User: What surface does this minibinder cover on its target, a hemerythrin-like domain-containing protein from Cupriavidus?

Target: MANEMNNTITDWHNDHLYFAHLLDLLQNQIGAFFEGRHPNYRLIAKIVEYMCDYGDRIHHPREDVAFSLLVKRDPDIQLVVNRLLQEHLVIAETSAQLLDHFKGAEWDVITPRDVLVAQAAVYLAYYRNHLSSEEKLVMPRTGEMLTAEDWAKVGAAVVPESVHPVCGISLQEHFATLRKQIHDEEQLDR

Starting binder: DDFDDFGFDDDDVDELLRLLVPLAVAMRRFRSSDGGDPSSDDRERLRDIAKKIYEFLLRVQRR

Modelled complex:
Amino acid sequence: MANEMNNTITDWHNDHLYFAHLLDLLQNQIGAFFEGRHPNYRLIAKIVEYMCDYGDRIHHPREDVAFSLLVKRDPDIQLVVNRLLQEHLVIAETSAQLLDHFKGAEWDVITPRDVLVAQAAVYLAYYRNHLSSEEKLVMPRTGEMLTAEDWAKVGAAVVPESVHPVCGISLQEHFATLRKQIHDEEQLDR
Amino acid sequence: DDFDDFGFDDDDVDELLRLLVPLAVAMRRFRSSDGGDPSSDDRERLRDIAKKIYEFLLRVQRR
């Protein structure tokens, strides 16, 4: 019970470490654009797809439940939690906008590279500050104060065994595939 | 810790917000075009704003 609750916070910390790695890769591609090199737009697209499909649809909804339950146990953190939950909405809207640049029929023709890079830079800045806030201000307290019943509610926040609407495979298989594709693209870019 | 350098102070937030307003205006001009292609001036403005945001990111990271 207690070990399972600590494992969830550890899992989220590990998610944040991977997000931070993806944000570093994204910054390198923004840098490439301004240095006159061509960014790896396939890598950027896969990063955004992972952040949208896993970050916005799996990771954040579980945090939303946990942090809302934390407020009930520690009301003094209400304003911080309100900010973080609102930041999840902003992040989701921003990642959806980025992802739309890759879903157009001819995304090089429809969306200029300057627009893509500007939106990616904003996304990167906003997300880094968001991760710092969660790690420093709420995650330790959440791990200390949530009960086993609270963690059961967190675990139920996302529909288990969901199938990706396009790929027709399990969500876990989809995410493992994306992580592998990102890793492979990273190696080719080197 | 990997996250110690990620946070913004109030001046960082203010600087980012000052960059986002011109960006939003430039983006709106691009998306409201019937032809879909921004002018060369609009593209140059977008690139300039994007570069300022990138330079902001570099400054925050170096602290």

Expert: It covers a largely helical face, including the target's stretches from His13 to Phe34 and Pro112 to Glu135, using an N-terminal loop and two helices. All structures and outcomes here are computed, with no experiment behind them. Each candidate is compared with the template, the best design so far.

User: In the binder's loop, Asp4 grazes target Lys136, and Gly7 grazes target Asn129 and Ser132. Ile53, in helix 2, rests on target Ala121. Is p.Asp4Trp with p.Gly7Gln and p.Ile53Thr a gain-of-affinity combination?

Expert: No, predicted affinity falls. Trp4 reaches the target's His16 and Glu135, Gln7 its Lys136, and Thr53 its Ala121 and Val122. However, binder Phe3 loses target His16 and Leu131, so the tryptophan may be displacing a useful ring.

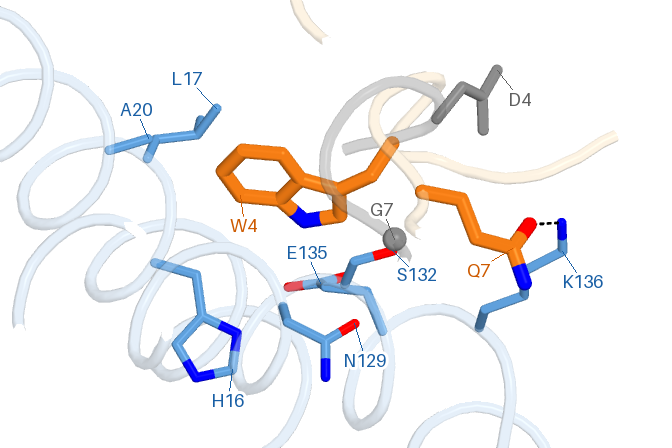
Substitutions p.Asp4Trp and p.Gly7Gln near target His16, Glu135 and Lys136, with old side chains gray, new ones orange and target residues blue. These views use one predicted model apiece and draw its polar contacts as dashes; the discussion ignores those that don't recur across predictions.

User: Binder Phe3 lies against target His13, His16, Leu17, Leu131 and Glu135, while Met27 in helix 1 meets target Gln119. Would you expect p.Phe3Tyr, p.Asp4Glu and p.Met27Thr to help engagement?

Expert: No, they should hinder it. Tyr3 lacks the contacts with target His16 and Leu131, and neither Glu4 nor Thr27 holds onto the target. Thinner packing at either position 3 or 27 could be responsible.

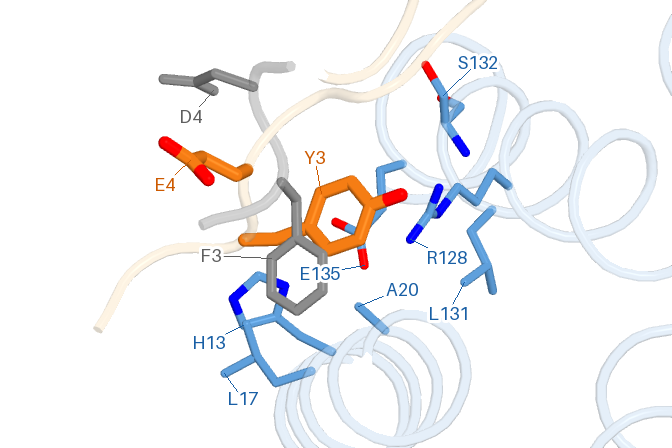
Substitutions p.Phe3Tyr and p.Asp4Glu near target His13, Leu17 and Glu135, with the old binder overlaid on the new pose.

User: In helix 2, Leu46 brushes target Asp114 and Val115, and Leu58 brushes target Gln27. Characterise the effect of p.Leu46His and p.Leu58Asn together with p.Phe3Arg in the loop.

Expert: Unfavourable: predicted binding suffers, and the pose shifts. His46 meets target Asp114, Val115 and Ala118, and Asn58 hydrogen-bonds to target Gln27, but Arg3 finds no lasting partner. Replacing a well-packed ring with a charged chain is a plausible cause.

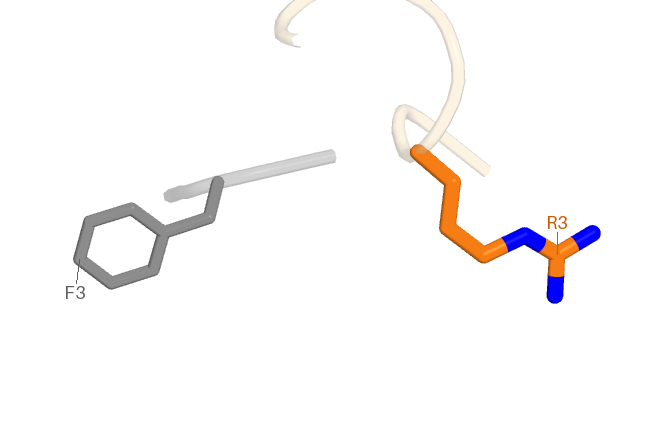
Substitution p.Phe3Arg, with the old binder overlaid on the new pose and no target residue near enough to draw.

User: Ala50, in helix 2, sits against target Ala118. Sort p.Ala50Phe into one of three bins: stronger binder, weaker binder, or no change.

Expert: A much weaker binder, by prediction. The complex has no reliable pose, so new contacts cannot be described. The helix probably lies too close to the target here to admit a ring.

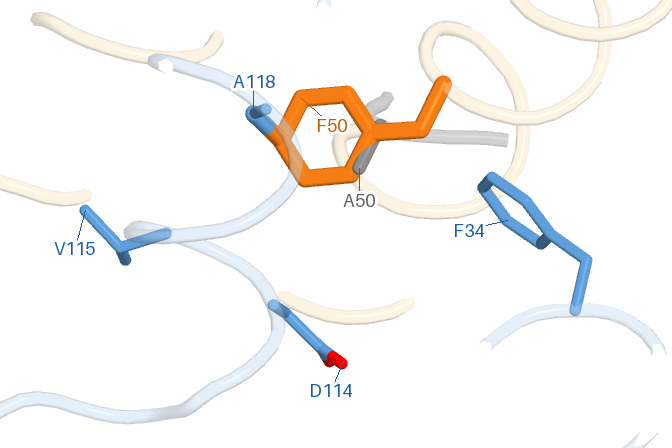
Substitution p.Ala50Phe beside target Phe34, Asp114, Val115 and Ala118.

User: In helix 1, Leu16 skims target Ala125 and Leu23 contacts target Val122, while binder Ile53 covers target Ala121. Do p.Leu16Glu, p.Leu23Ala and p.Ile53Glu gain affinity?

Expert: No, predicted affinity drops sharply, and no trustworthy pose emerges. Burying carboxylates against this nonpolar strip would be costly, though the substitutions cannot be judged separately.

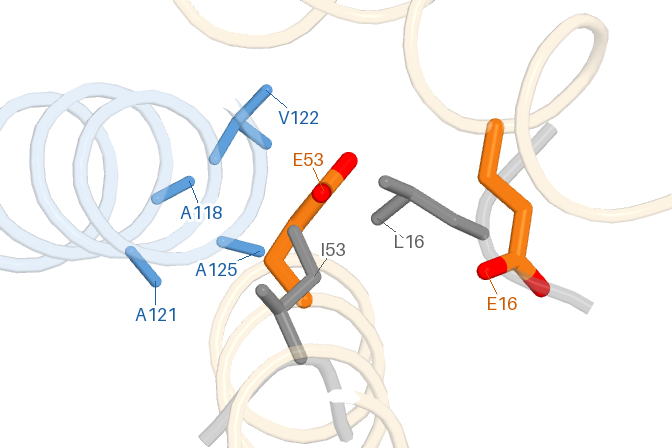
Substitutions p.Ile53Glu and p.Leu16Glu near target Ala121, Val122 and Ala125.

User: Binder Leu46 only grazes target Asp114 and Val115. Would you expect p.Leu46Val alone to help?

Expert: Yes, it should help, and this candidate becomes the template. Val46 settles against target Asp114. The shorter side chain may fit more easily where the helix approaches the target.

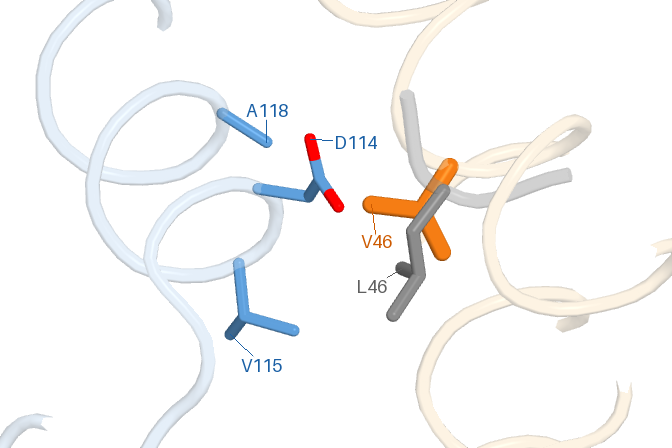
Substitution p.Leu46Val beside target Asp114, Val115 and Ala118.

User: The binder's loop residue Asp2 touches target Leu17. In helix 1, Leu16 now rests on target Ala125, and the binder's own Leu17 has no regular partner. Characterise p.Asp2Lys, p.Leu16Thr and p.Leu17Phe.

Expert: Unfavourable: modelled binding suffers. Thr16 keeps target Ala125, while Lys2 and Phe17 make no sustained contact. The loop rearranges, with Phe3 leaving target His16, Leu17 and Leu131 and Phe6 gaining target His16 and Glu135. Which substitution does the harm is unclear.

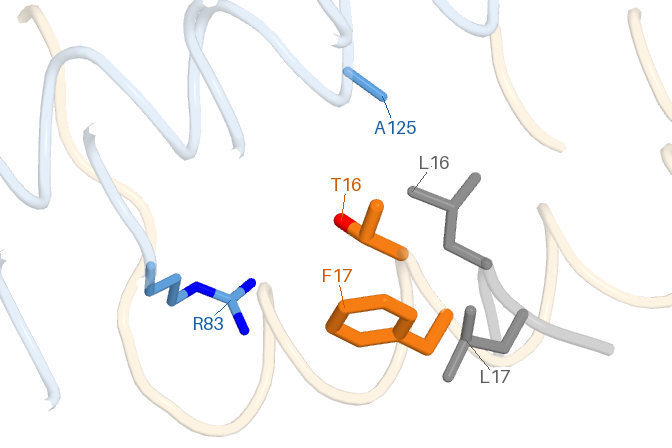
Substitutions p.Leu16Thr and p.Leu17Phe with target Arg83 and Ala125.

User: Binder Asp2 touches target Leu17, Asp4 grazes target Lys136, and Gln61 in helix 2 hydrogen-bonds to target Gln27. Which bin takes p.Asp2Glu, p.Asp4Phe and p.Gln61Glu?

Expert: Weaker binder, as predicted. Glu2 loses contact and Glu61 keeps the hydrogen bond. Phe4 takes up target His13, His16, Leu17 and Glu135 and forms a backbone hydrogen bond to target Ser132, while Phe3 loses much of that patch. As with Trp4, the added ring seems to compete for an occupied site.

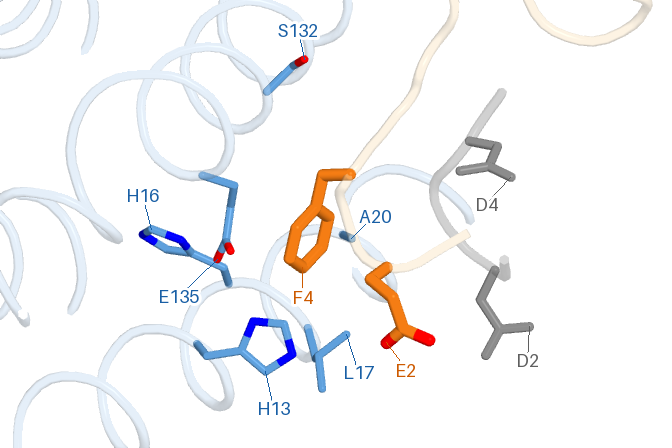
Substitutions p.Asp4Phe and p.Asp2Glu near target His13, His16, Leu17 and Glu135, with the old binder overlaid on the new pose.

User: Binder Gly7 skims target Asn129 and Ser132. In helix 1, Val13 has no stable contact and Leu23 now meets target Ala118. Is p.Gly7Asp with p.Val13Thr and p.Leu23Ala a gain-of-affinity combination?

Expert: Yes, predicted affinity improves greatly, giving a new template. Thr13 hydrogen-bonds to target Asn129, Asp7 lies near target Ser132 and Lys136, and Ala23 just reaches target Val122. Binder Phe6 gains a backbone hydrogen bond to target Ser132 and takes over part of Phe3's patch. Better polar pairing may explain the gain, though no substitution is isolated. Ala23 is evidently tolerable, which points to the glutamates in the earlier candidate that carried it.

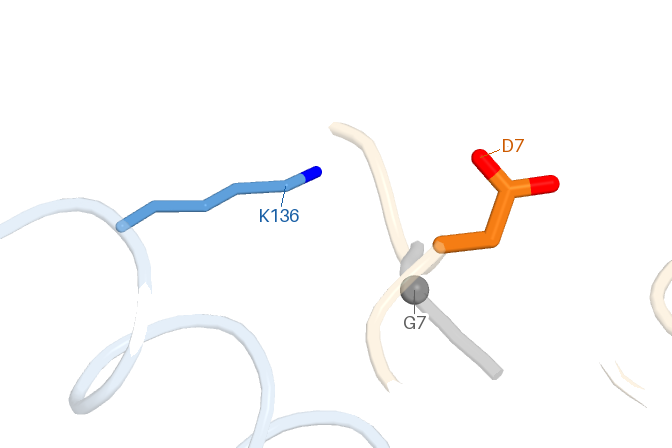
Substitution p.Gly7Asp near target Lys136, with the old binder overlaid on the new pose.

User: Binder Ala50 now nestles against target Phe34, Val117 and Ala118. Would you expect p.Ala50Ser to help?

Expert: No, predicted engagement seems unaffected, so alanine stays. Ser50 keeps target Val117 and Ala118 but loses Phe34. Alongside the phenylalanine result, this suggests that small size matters more here than strict hydrophobicity.

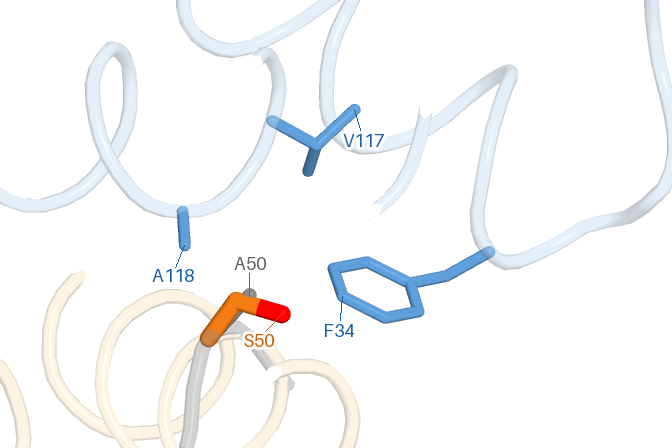
Substitution p.Ala50Ser beside target Phe34, Val117 and Ala118.

User: Binder Asp2 now lies near the like-charged target Asp24. Phe30 in helix 1 covers target Pro112 and Val115, and Arg45 in helix 2 has no fixed partner. Characterise p.Asp2Lys, p.Phe30Tyr and p.Arg45Ala.

Expert: Favourable: predicted binding improves, and this becomes the template. Tyr30 keeps the same partners, while Lys2 and Ala45 have no persistent ones. Binder Phe3 regains target His16, Leu131 and Glu135 as Phe6 withdraws. Relief of charge repulsion may contribute, but Lys2 also appears in an earlier, poorer candidate, so any benefit seems to depend on context.

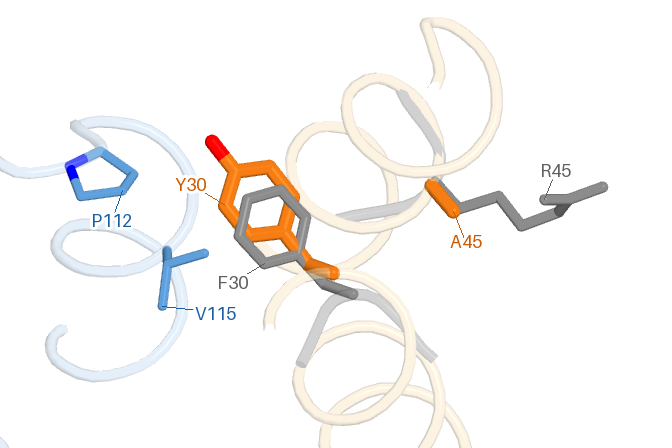
Substitutions p.Phe30Tyr and p.Arg45Ala with target Pro112 and Val115.

User: Phe8, in the loop, lies against target Arg128, Asn129 and Ser132, with backbone hydrogen bonds to target Ser132 and Lys136. Which bin takes p.Phe8Tyr?

Expert: Weaker binder, in the model. Tyr8 still touches target Asn129 and hydrogen-bonds to the backbone of target Ala125, and Lys2 gains a salt bridge to target Asp24. But the backbone hydrogen bonds of binder residues 6 and 8 disappear, as does Thr13's bond to target Asn129. Accommodating the hydroxyl probably pulls the loop out of register.

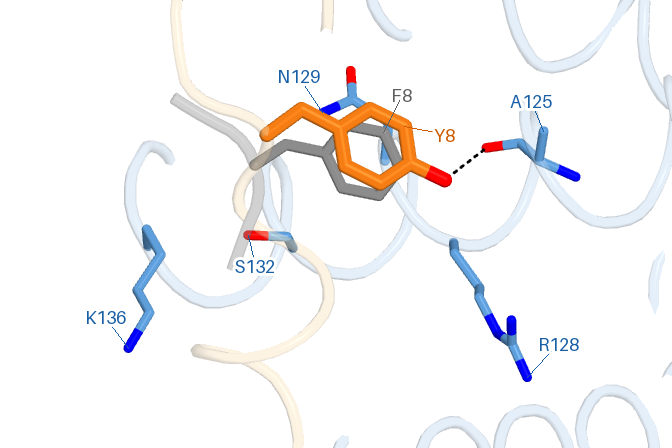
Substitution p.Phe8Tyr among target Ala125, Arg128, Asn129, Ser132 and Lys136.

User: Binder Asp5 and Leu17 lack steady partners, whereas Tyr54 in helix 2 spans target Gln27, Ile30, Gly31 and Phe34. Do p.Asp5Pro, p.Leu17Phe and p.Tyr54Leu gain affinity?

Expert: No, predicted affinity is about unchanged, and the template stands. Leu54 keeps target Ile30 and Phe34 and adds Ala121, so a sizeable aliphatic side chain may suffice. Pro5 meets target Ala20, Phe17 stays unengaged, and Phe6 replaces Phe3 on target His13, His16 and Leu17.

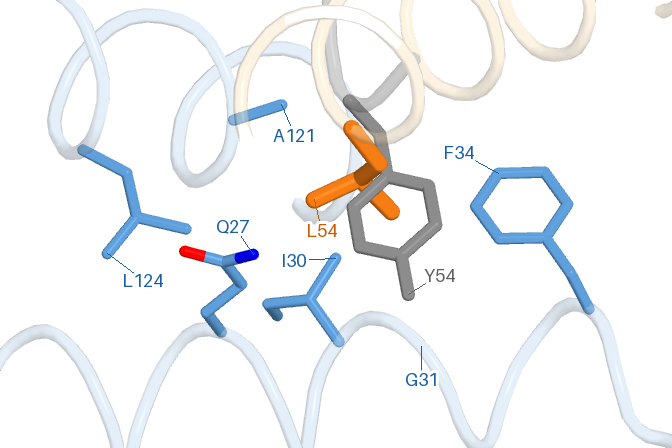
Substitution p.Tyr54Leu near target Gln27, Ile30, Phe34 and Ala121.

User: Binder Phe8 lies on target Arg128, Asn129 and Ser132, Leu16 on target Ala125 and Asn129, and Lys51 in helix 2 on target Phe34. Would you expect p.Phe8Asn, p.Leu16Met and p.Lys51Val to help?

Expert: No, they should hinder engagement severely. Met16 and Val51 keep their predecessors' partners. Asn8 retains the backbone hydrogen bonds but gives up packing against target Arg128 and Asn129, and Phe6 again displaces Phe3. Losing the ring at position 8 is the likeliest cause, though it is not isolated.

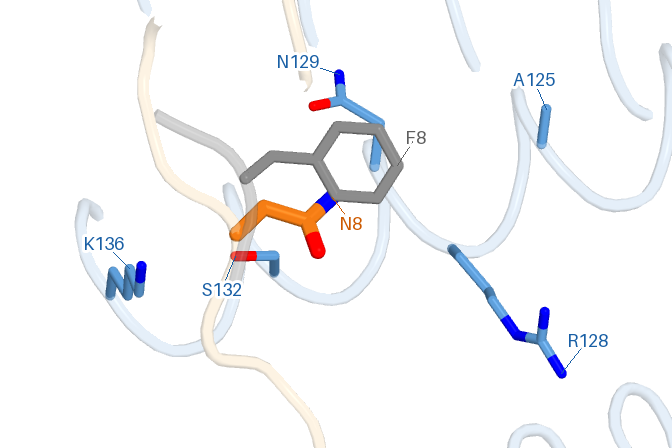
Substitution p.Phe8Asn near target Arg128, Asn129, Ser132 and Lys136.

User: Binder Asp7 now forms a salt bridge with target Lys136. Leu20 in helix 1 contacts target Val122 and Tyr126, and Leu57 in helix 2 contacts target Leu124, Ala125 and Arg128. Characterise p.Asp7Asn, p.Leu20Ala and p.Leu57Phe.

Expert: Strongly unfavourable: predicted binding suffers badly. Asn7 loses the salt bridge, Ala20 no longer reaches target Val122, and the loop's backbone hydrogen bonds to target Ser132 vanish. Phe57 keeps the same neighbours with more bulk. Lost charge pairing, thinner packing and crowding could each contribute.

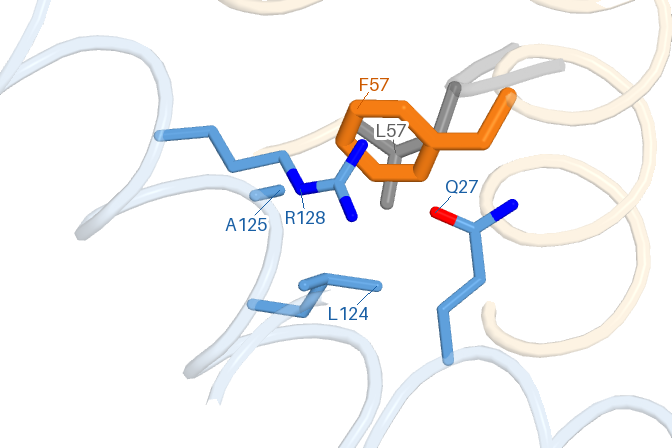
Substitution p.Leu57Phe near target Leu124, Ala125 and Arg128.

User: Arg31 in helix 1 brushes target Val115 and Gln119, while binder Asp5 and Ser40 have no consistent contact. Which bin takes p.Asp5Pro, p.Arg31Ala and p.Ser40Ala?

Expert: No change is predicted, so the template stays. Neither alanine engages the target. Pro5 again meets target Ala20 while Phe6 takes Phe3's place, suggesting that either ring can serve that patch.

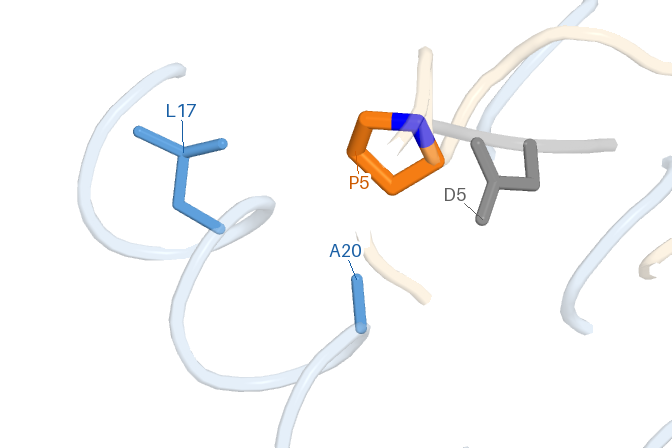
Substitution p.Asp5Pro beside target Leu17 and Ala20.

User: Asp9, in the loop, has no lasting contact with the target. Is p.Asp9Thr a gain-of-affinity substitution?

Expert: No, predicted affinity is essentially unchanged, and it is not kept. Binder Thr13 packs more closely on target Asn129, but Thr9 remains unengaged, which probably explains the indifference.

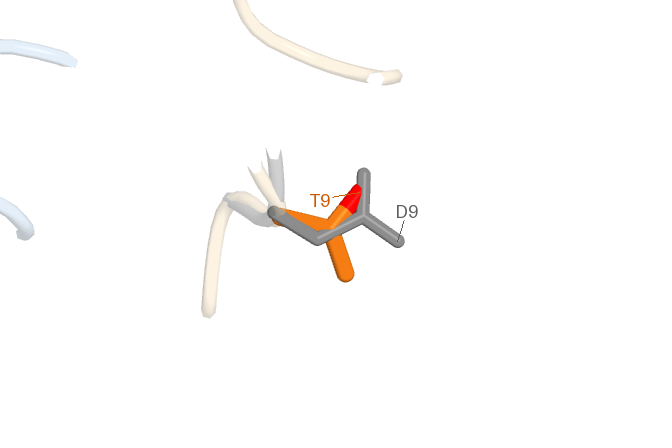
Substitution p.Asp9Thr, with no target residue near enough to draw.

User: Which design comes out best, and what does this target want?

Expert: The best carries p.Asp2Lys, p.Gly7Asp, p.Val13Thr, p.Leu23Ala, p.Phe30Tyr, p.Arg45Ala and p.Leu46Val. Its interface is modelled with confidence, and its predicted binding is far better than the starting binder's.

Final binder: DKFDDFDFDDDDTDELLRLLVPAAVAMRRYRSSDGGDPSSDDREAVRDIAKKIYEFLLRVQRR

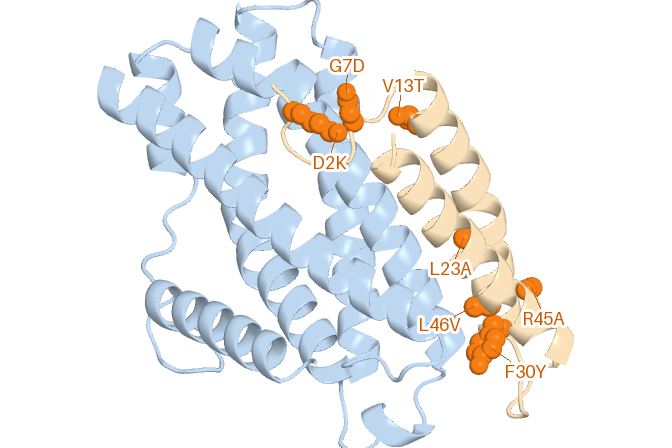
The final complex, with the target pale blue, the binder pale orange and side chains that differ from the start as orange spheres.

In the loop, the predictions favor a phenylalanine, here Phe3, on the target's His13, His16, Leu17 and Leu131 patch, and Phe8 against target Arg128 and Asn129. The loop backbone bonds to target Ser132, with binder Asp7 paired to target Lys136 and Thr13 to target Asn129.

Along the helices, they favor nonpolar side chains at binder positions 16, 20, 53 and 57, covering the target from Ala121 to Tyr126. Position 50 should stay small, valine beats leucine at 46, and tyrosine or leucine at 54 can cover target Ile30 and Phe34. At the edges, binder Tyr30 rests on target Pro112, Arg47 pairs with target Asp114, and Gln61 bonds to target Gln27.

The clearest things to avoid are a ring at binder position 50 and tyrosine at 8. Evidence from combined substitutions also argues against asparagine at 8, arginine at 3, a competing ring at 4, and glutamates facing the nonpolar strip.